Fitting a nanobody to a hydrophobic patch on a PIN domain protein

A surface of leucines, phenylalanines and exposed backbone poses a double chemical problem: a binder must cover the nonpolar side chains while giving nearby polar groups something to hydrogen bond with. Here that surface belongs to a predicted nucleic acid-binding PIN domain protein from Algoriphagus. All structures and outcomes below are computed, and none has been checked by experiment.

The target: MVKIFLDTNVILDLLGKREPFYEDAKLFLNLHSNGLARLQIAESSLGNLYYLAFNVYKLEYSEFTLSEFITVCDILSAGKEVIYKSLNSNFKDKEDALQYYTALVNRCDFLITRDKKDFKYADEIPVISPKEFFAN

The starting nanobody: QVQLVESGGGLVQAGGSLRLSCAASGSIFGIVFLGWYRQAPGKQRDFLAVIDIDGNTLYADSVKGRFTISRDNAKNTAYLQMNSLKVEDTAVYYCAALQLRGRLDRYWGQGTQVTVSS

Modelled complex:
């Protein structure tokens, strides 16, 4: 079963039903519910996800929606090794590095993001967009 | 490198059935998904169904209940059983494979024409 890591923006597309991106993002839920994939998120990204969902986008029913989403995800731990790798990386955004190295240490098969150029230094696991993953 | 060869397309009357086959050959290790897409003239390519090595499946809503994807792992072949065919199912049908071998590669067959007449 493939392990699919979702970056924060893809999660927000799901939770906020943000068109046109929502249609491809929700297909990951369908992969999970039909047993084709396990969805992975970084525990370290939850703080940013909370901030964006509650304070920036102010999503309706956010507590309920987030709770439902967490139920279907594996929440991945980072450690000192991940922090050191992210800080020593060439990533422009060190939070993106933290997501990537969390996915890598936990042996995720793919990292899904709409912003592939933010992950241009990620070369150990495939980084692809939802649109590319589903060939839409 | 993976080659995908579709077969089983043709002309069929509405209400009829067809079974498409997709044989995968070459460097097939690491194929995680085999799937079917279609493209009608002047339209974007549409996802239809996907199957993994363990037999788990996902269908597009437009074909759920009418189409069934299956696979024979010994033959590295996926099948699409299409029942209750409608004129709007007329399209070129493509097999696709998603391969994970340290990187992600997607392969396409050349397509097979399915034409549903009223």
């Amino acid at each position: 079963m493939v392990k699919i890591f979702l970056d924060t923006n893809v999660i927000l597309d799901l939770l906020g039903k943000r068109e046109p991106f929502y249609e491809d993002a929700k297909l990951f839920l369908n992969l999970h519910s039909n047993g084709l994939a396990r969805l992975q998120i970084a525990e370290s990204s939850l703080g940013n996800l909370y901030y964006l969902a509650f304070n920036v986008y102010k999503l309706e029913y956010s507590e309920f929606t987030l709770s439902e989403f967490i139920t279907v995800c594996d929440i991945l731990s980072a450690g000192k090794e991940v922090i050191y790798k992210s800080l020593n990386s060439n990533f422009k955004d060190k939070e993106d590095a933290l997501q990537y190295y969390t996915a890598l240490v936990n042996r995720c098969d793919f990292l899904i993001t709409r912003d592939k150029k933010d992950f241009k230094y990620a070369d150990e696991i495939p980084v692809i967009s939802p649109k590319e993953f589903f060939a839409n | 490198q993976v080659q995908l060869v579709e077969s089983g397309g043709g002309l069929v009357q509405a209400g009829g059935s067809l079974r498409l086959s997709c044989a995968a050959s070459g460097s097939i290790f690491g194929i995680v998904f085999l799937g079917w897409y279609r493209q009608a003239p002047g339209k974007q390519r549409d996802f239809l169904a996907v199957i993994d090595i363990d037999g788990n499946t996902l269908y597009a809503d437009s074909v759920k209940g009418r189409f069934t994807i299956s696979r024979d792992n010994a033959k590295n072949t996926a099948y699409l059983q299409m029942n209750s065919l409608k004129v709007e199912d007329t399209a070129v049908y493509y097999c696709a494979a998603l391969q994970l071998r340290g990187r992600l590669d997607r392969y396409w067959g050349q397509g097979t024409q399915v034409t549903v007449s009223s």

Numbering runs sequentially along each chain, without an antibody scheme. Substitutions are always in the nanobody, and each design is built on and compared with the best design so far.

Problem: T57, in CDR2, only grazes target N34 and L36. What does T57A do?

Solution: The design ranks higher, and A57 is kept. Alanine makes the same marginal contacts, so they do not explain the gain.

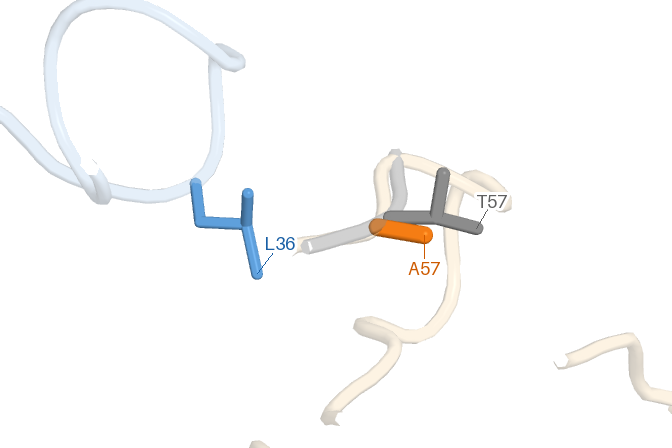
T57A beside target L36, with the old side chain gray, the new one orange and target residues blue. In every panel, a dashed line is a polar contact in that particular model; the description keeps to bonds found in a majority of the models.

Problem: N56, in CDR2, lies against target G35 and L36 and hydrogen bonds to the G35 backbone. L104, in CDR3, rests on target F110, P126 and I128. How does N56V+L104F fare?

Solution: Computed binding drops sharply. F104 keeps the leucine's partners, but V56 retains only L36. Valine's side chain cannot hydrogen bond, a plausible cause, though the two substitutions are not separated.

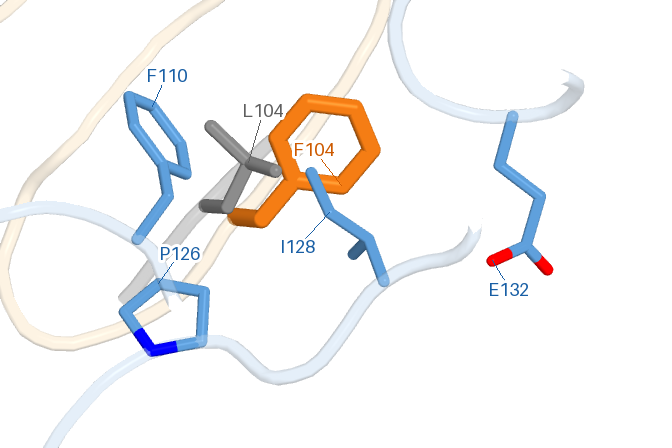
L104F with target F110, P126, I128 and E132.

Problem: L58, in CDR2, sits against the target helix at N30 and L31. What happens with L58W?

Solution: The design ranks far lower, and no reliable binding pose emerges. The large indole may not fit beside the helix.

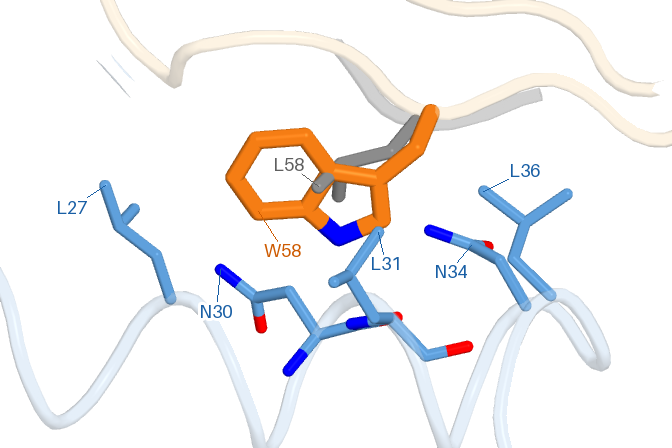
L58W with target L27, N30, L31, N34 and L36.

Problem: V50, in CDR2, brushes target L31 and L36, while L104 covers target F110, P126 and I128. What about V50L+L104F?

Solution: Predicted affinity is higher, and both are carried forward. Each keeps its partners, and binder L58 now also reaches target L36. Larger hydrophobic side chains may fill the interface better. The result also points to N56V as the earlier problem.

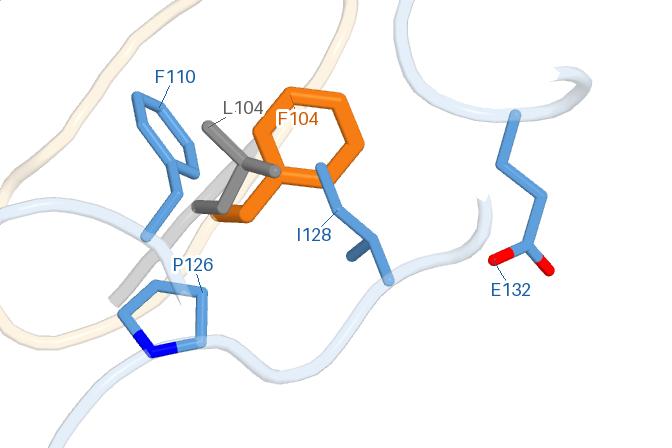
L104F against target F110, P126, I128 and E132.

Problem: L58 contacts target N30, L31 and L36, and F104 contacts target F110, P126 and I128. How does L58F+F104Y compare?

Solution: The pair is predicted to be tolerated, ranking about the same, and is not adopted. F58 adds target L27, while Y104 keeps the same partners. An extra contact does not guarantee a gain.

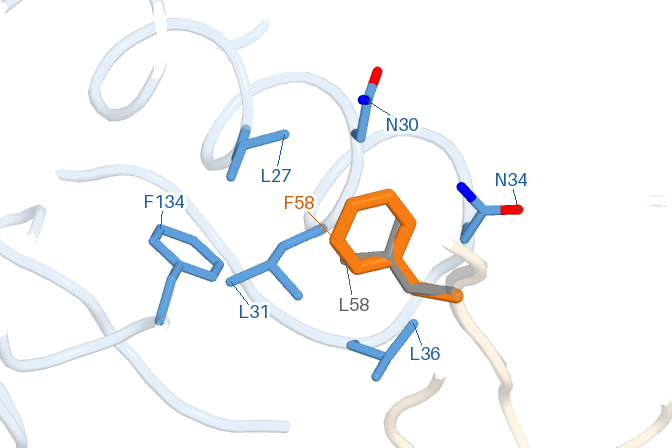
L58F with target L27, N30, L31, N34, L36 and F134.

Problem: R106, in CDR3, hydrogen bonds to the backbone of target E132 and F133 and leans on A135. What follows from R106S?

Solution: It is predicted to be severely damaging. Serine makes no lasting contact with the target. Arginine's long side chain probably reaches carbonyls at the end of this helix that serine cannot.

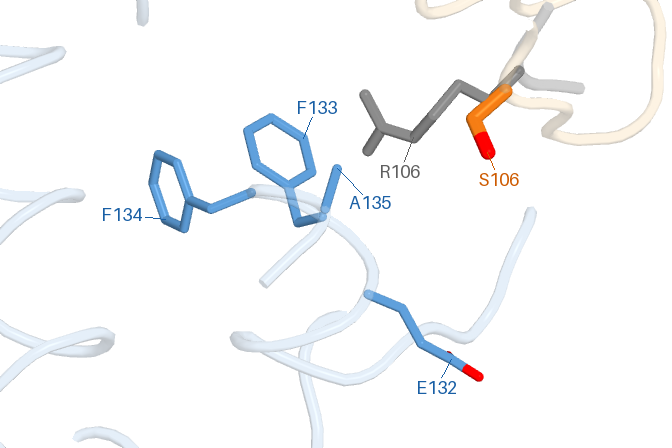
R106S with target E132, F133, F134 and A135.

Problem: L50 lightly touches target L31 and L36, as A57 does target N34 and L36. What does the double reversion L50V+A57T do?

Solution: Computed binding goes down. V50 loses its faint contact with L31, and T57 has the same neighbors as alanine. This agrees with the earlier gain from A57 but leaves the contribution of L50 unresolved.

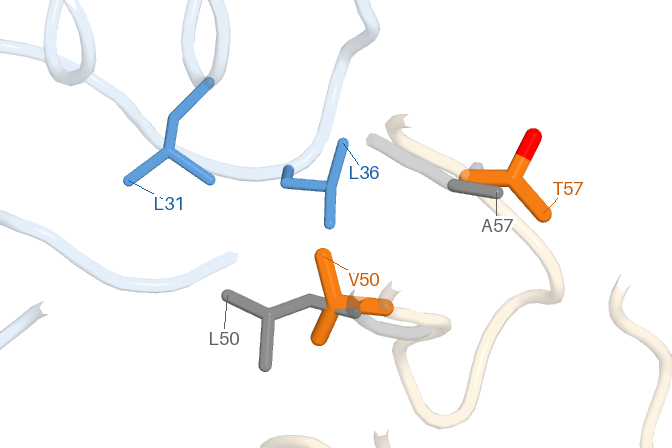
A57T and L50V with target L31 and L36.

Problem: V32, in CDR1, rests on target V2, and L98, in CDR3, only skims target F110 and F133. How does V32I+L98M fare?

Solution: The pair is predicted to be advantageous, and both stay. I32 extends to F110, M98 settles onto F133, and binder L50 now meets target F134. Isoleucine's extra carbon and methionine's flexibility probably improve the fit, though neither can be credited alone.

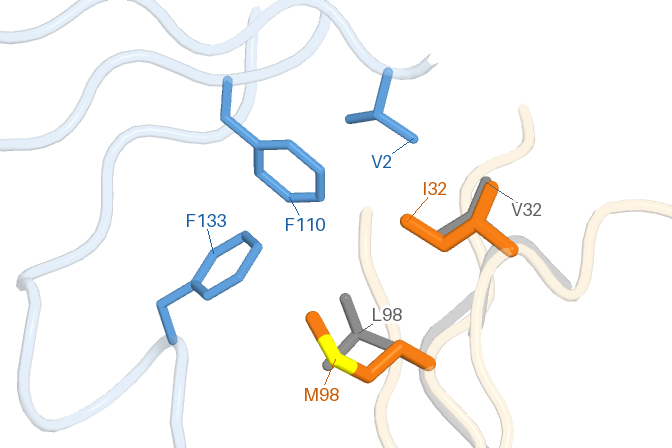
V32I and L98M with target V2, F110 and F133.

Problem: D52, in CDR2, makes only glancing contact with target G35 and L36. What is the effect of D52N?

Solution: Predicted affinity is essentially unchanged, so D52 remains. Asparagine is just as peripheral, suggesting that the charge matters little here.

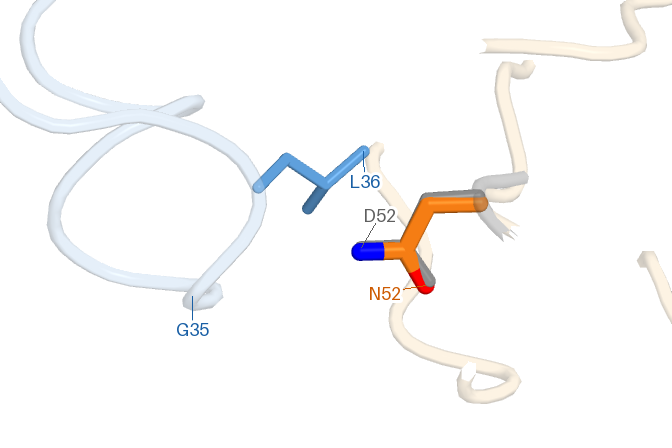
D52N with target G35 and L36.

Problem: In CDR3, L100 lies on target D109, F110 and P126, and F104 on target F110, P126 and I128. What happens with L100I+F104P?

Solution: The design ranks much lower. I100 keeps only D109, P104 has no stable contact, and binder Y37 loses its hydrogen bond to the target F134 backbone. The pair uncovers a hydrophobic patch, and proline may also distort the loop.

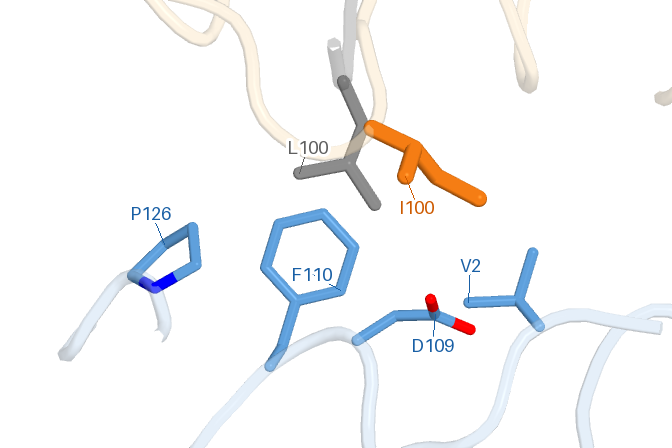
L100I with target V2, D109, F110 and P126.

Problem: A57 sits at the fringe by target N34 and L36, while F104 covers target F110, P126 and I128. How does A57T+F104L compare?

Solution: Predicted affinity is lower. Both keep their partners, though binder L50 loses target F134 and binder M98 gains target F110. Since alanine already outranked threonine at 57, the drop cannot be pinned on losing the ring.

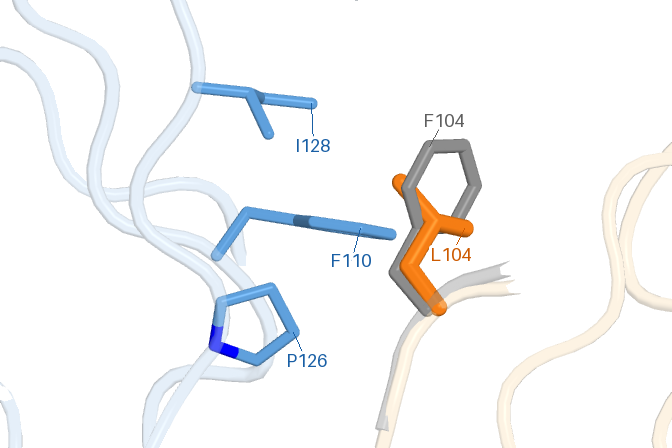
F104L with target F110, P126 and I128.

Problem: L100 nestles against target D109, F110 and P126. What does L100W do?

Solution: Computed binding falls steeply. W100 gains a hydrogen bond to D109 and keeps P126, but loses F110. The indole probably fits this spot poorly, and the new bond does not compensate.

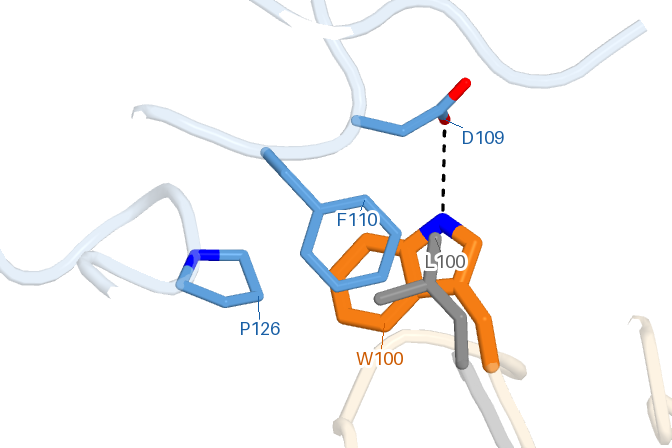
L100W with target D109, F110 and P126.

Problem: D52 grazes target G35 and L36, and L58 contacts target N30, L31 and L36. What about D52E+L58N?

Solution: The design ranks far lower and yields no trustworthy pose. Placing polar asparagine against target leucines is a likely cost, but the longer glutamate could also contribute.

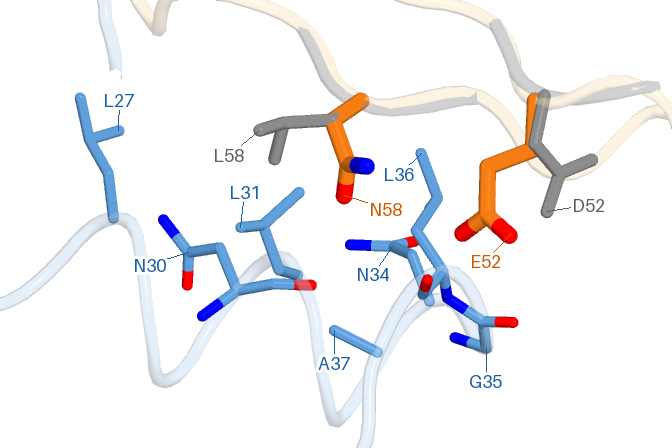
L58N and D52E laid onto the earlier design's pose, with target L27, N30, L31, N34, G35, L36 and A37.

Problem: L58 touches target N30, L31 and L36, and L100 touches target D109, F110 and P126. How does L58V+L100Y fare?

Solution: Predicted affinity is much lower. The shorter V58 loses L36, while Y100 keeps its partners and adds a hydrogen bond to the D109 backbone. Too little bulk at 58, too much at 100, or both could be responsible.

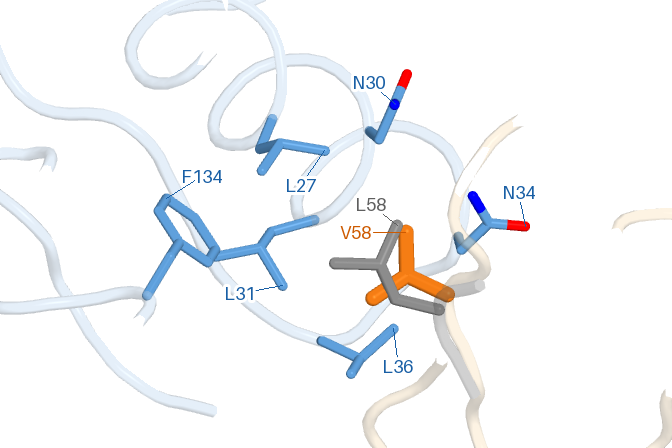
L58V with target L27, N30, L31, N34, L36 and F134.

Problem: N56 contacts target G35 and L36 and bonds to the G35 backbone, while L58 meets target N30, L31 and L36. What does N56E+L58F do?

Solution: The design ranks lower. F58 again reaches L27, but E56 loses the hydrogen bond, and binder F33 and L50 slip off target F133 and F134, respectively. F58 was tolerated alongside Y104, so suspicion falls on glutamate, which cannot donate to a backbone carbonyl.

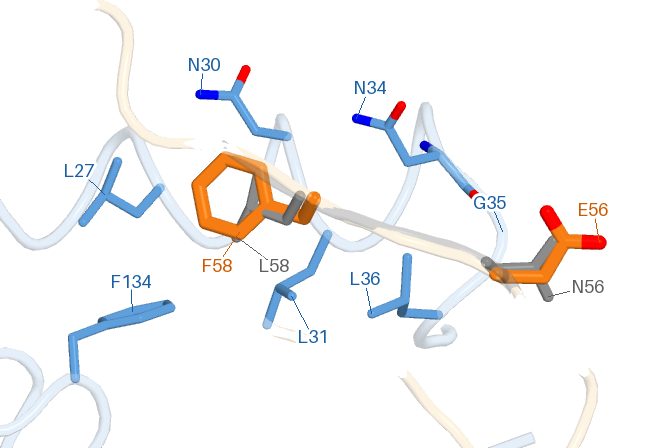
L58F and N56E with target L27, N30, L31, N34, G35, L36 and F134.

The best design overall carries V32I+V50L+T57A+L98M+L104F. It ranks far above the start, and its interface is predicted with confidence.

Its sequence: QVQLVESGGGLVQAGGSLRLSCAASGSIFGIIFLGWYRQAPGKQRDFLALIDIDGNALYADSVKGRFTISRDNAKNTAYLQMNSLKVEDTAVYYCAAMQLRGRFDRYWGQGTQVTVSS

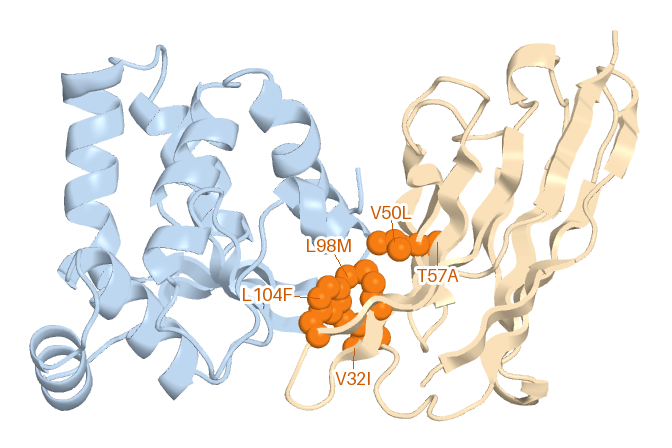
The final complex, with the target pale blue, the binder pale orange and side chains that differ from the start as orange spheres.

The predictions favor closely fitted hydrophobic side chains on this target. Binder I32, L100 and F104 surround target F110, with tyrosine apparently tolerated at 104. Binder F33, M98 and L50 cover target F133 and F134. Position 58 suits leucine, or possibly phenylalanine, against target L31 and L36, and alanine is preferred to threonine at 57.

They also favor hydrogen bonds to the target backbone: binder N56 to G35, R106 to E132 and F133, and framework Y37 and R45 to F134 and A135, although those framework positions were never varied. The substitutions to avoid are tryptophan at 58 or 100 and serine at 106. Evidence from paired changes also argues against valine or glutamate at 56, valine or asparagine at 58, isoleucine or tyrosine at 100, and proline at 104.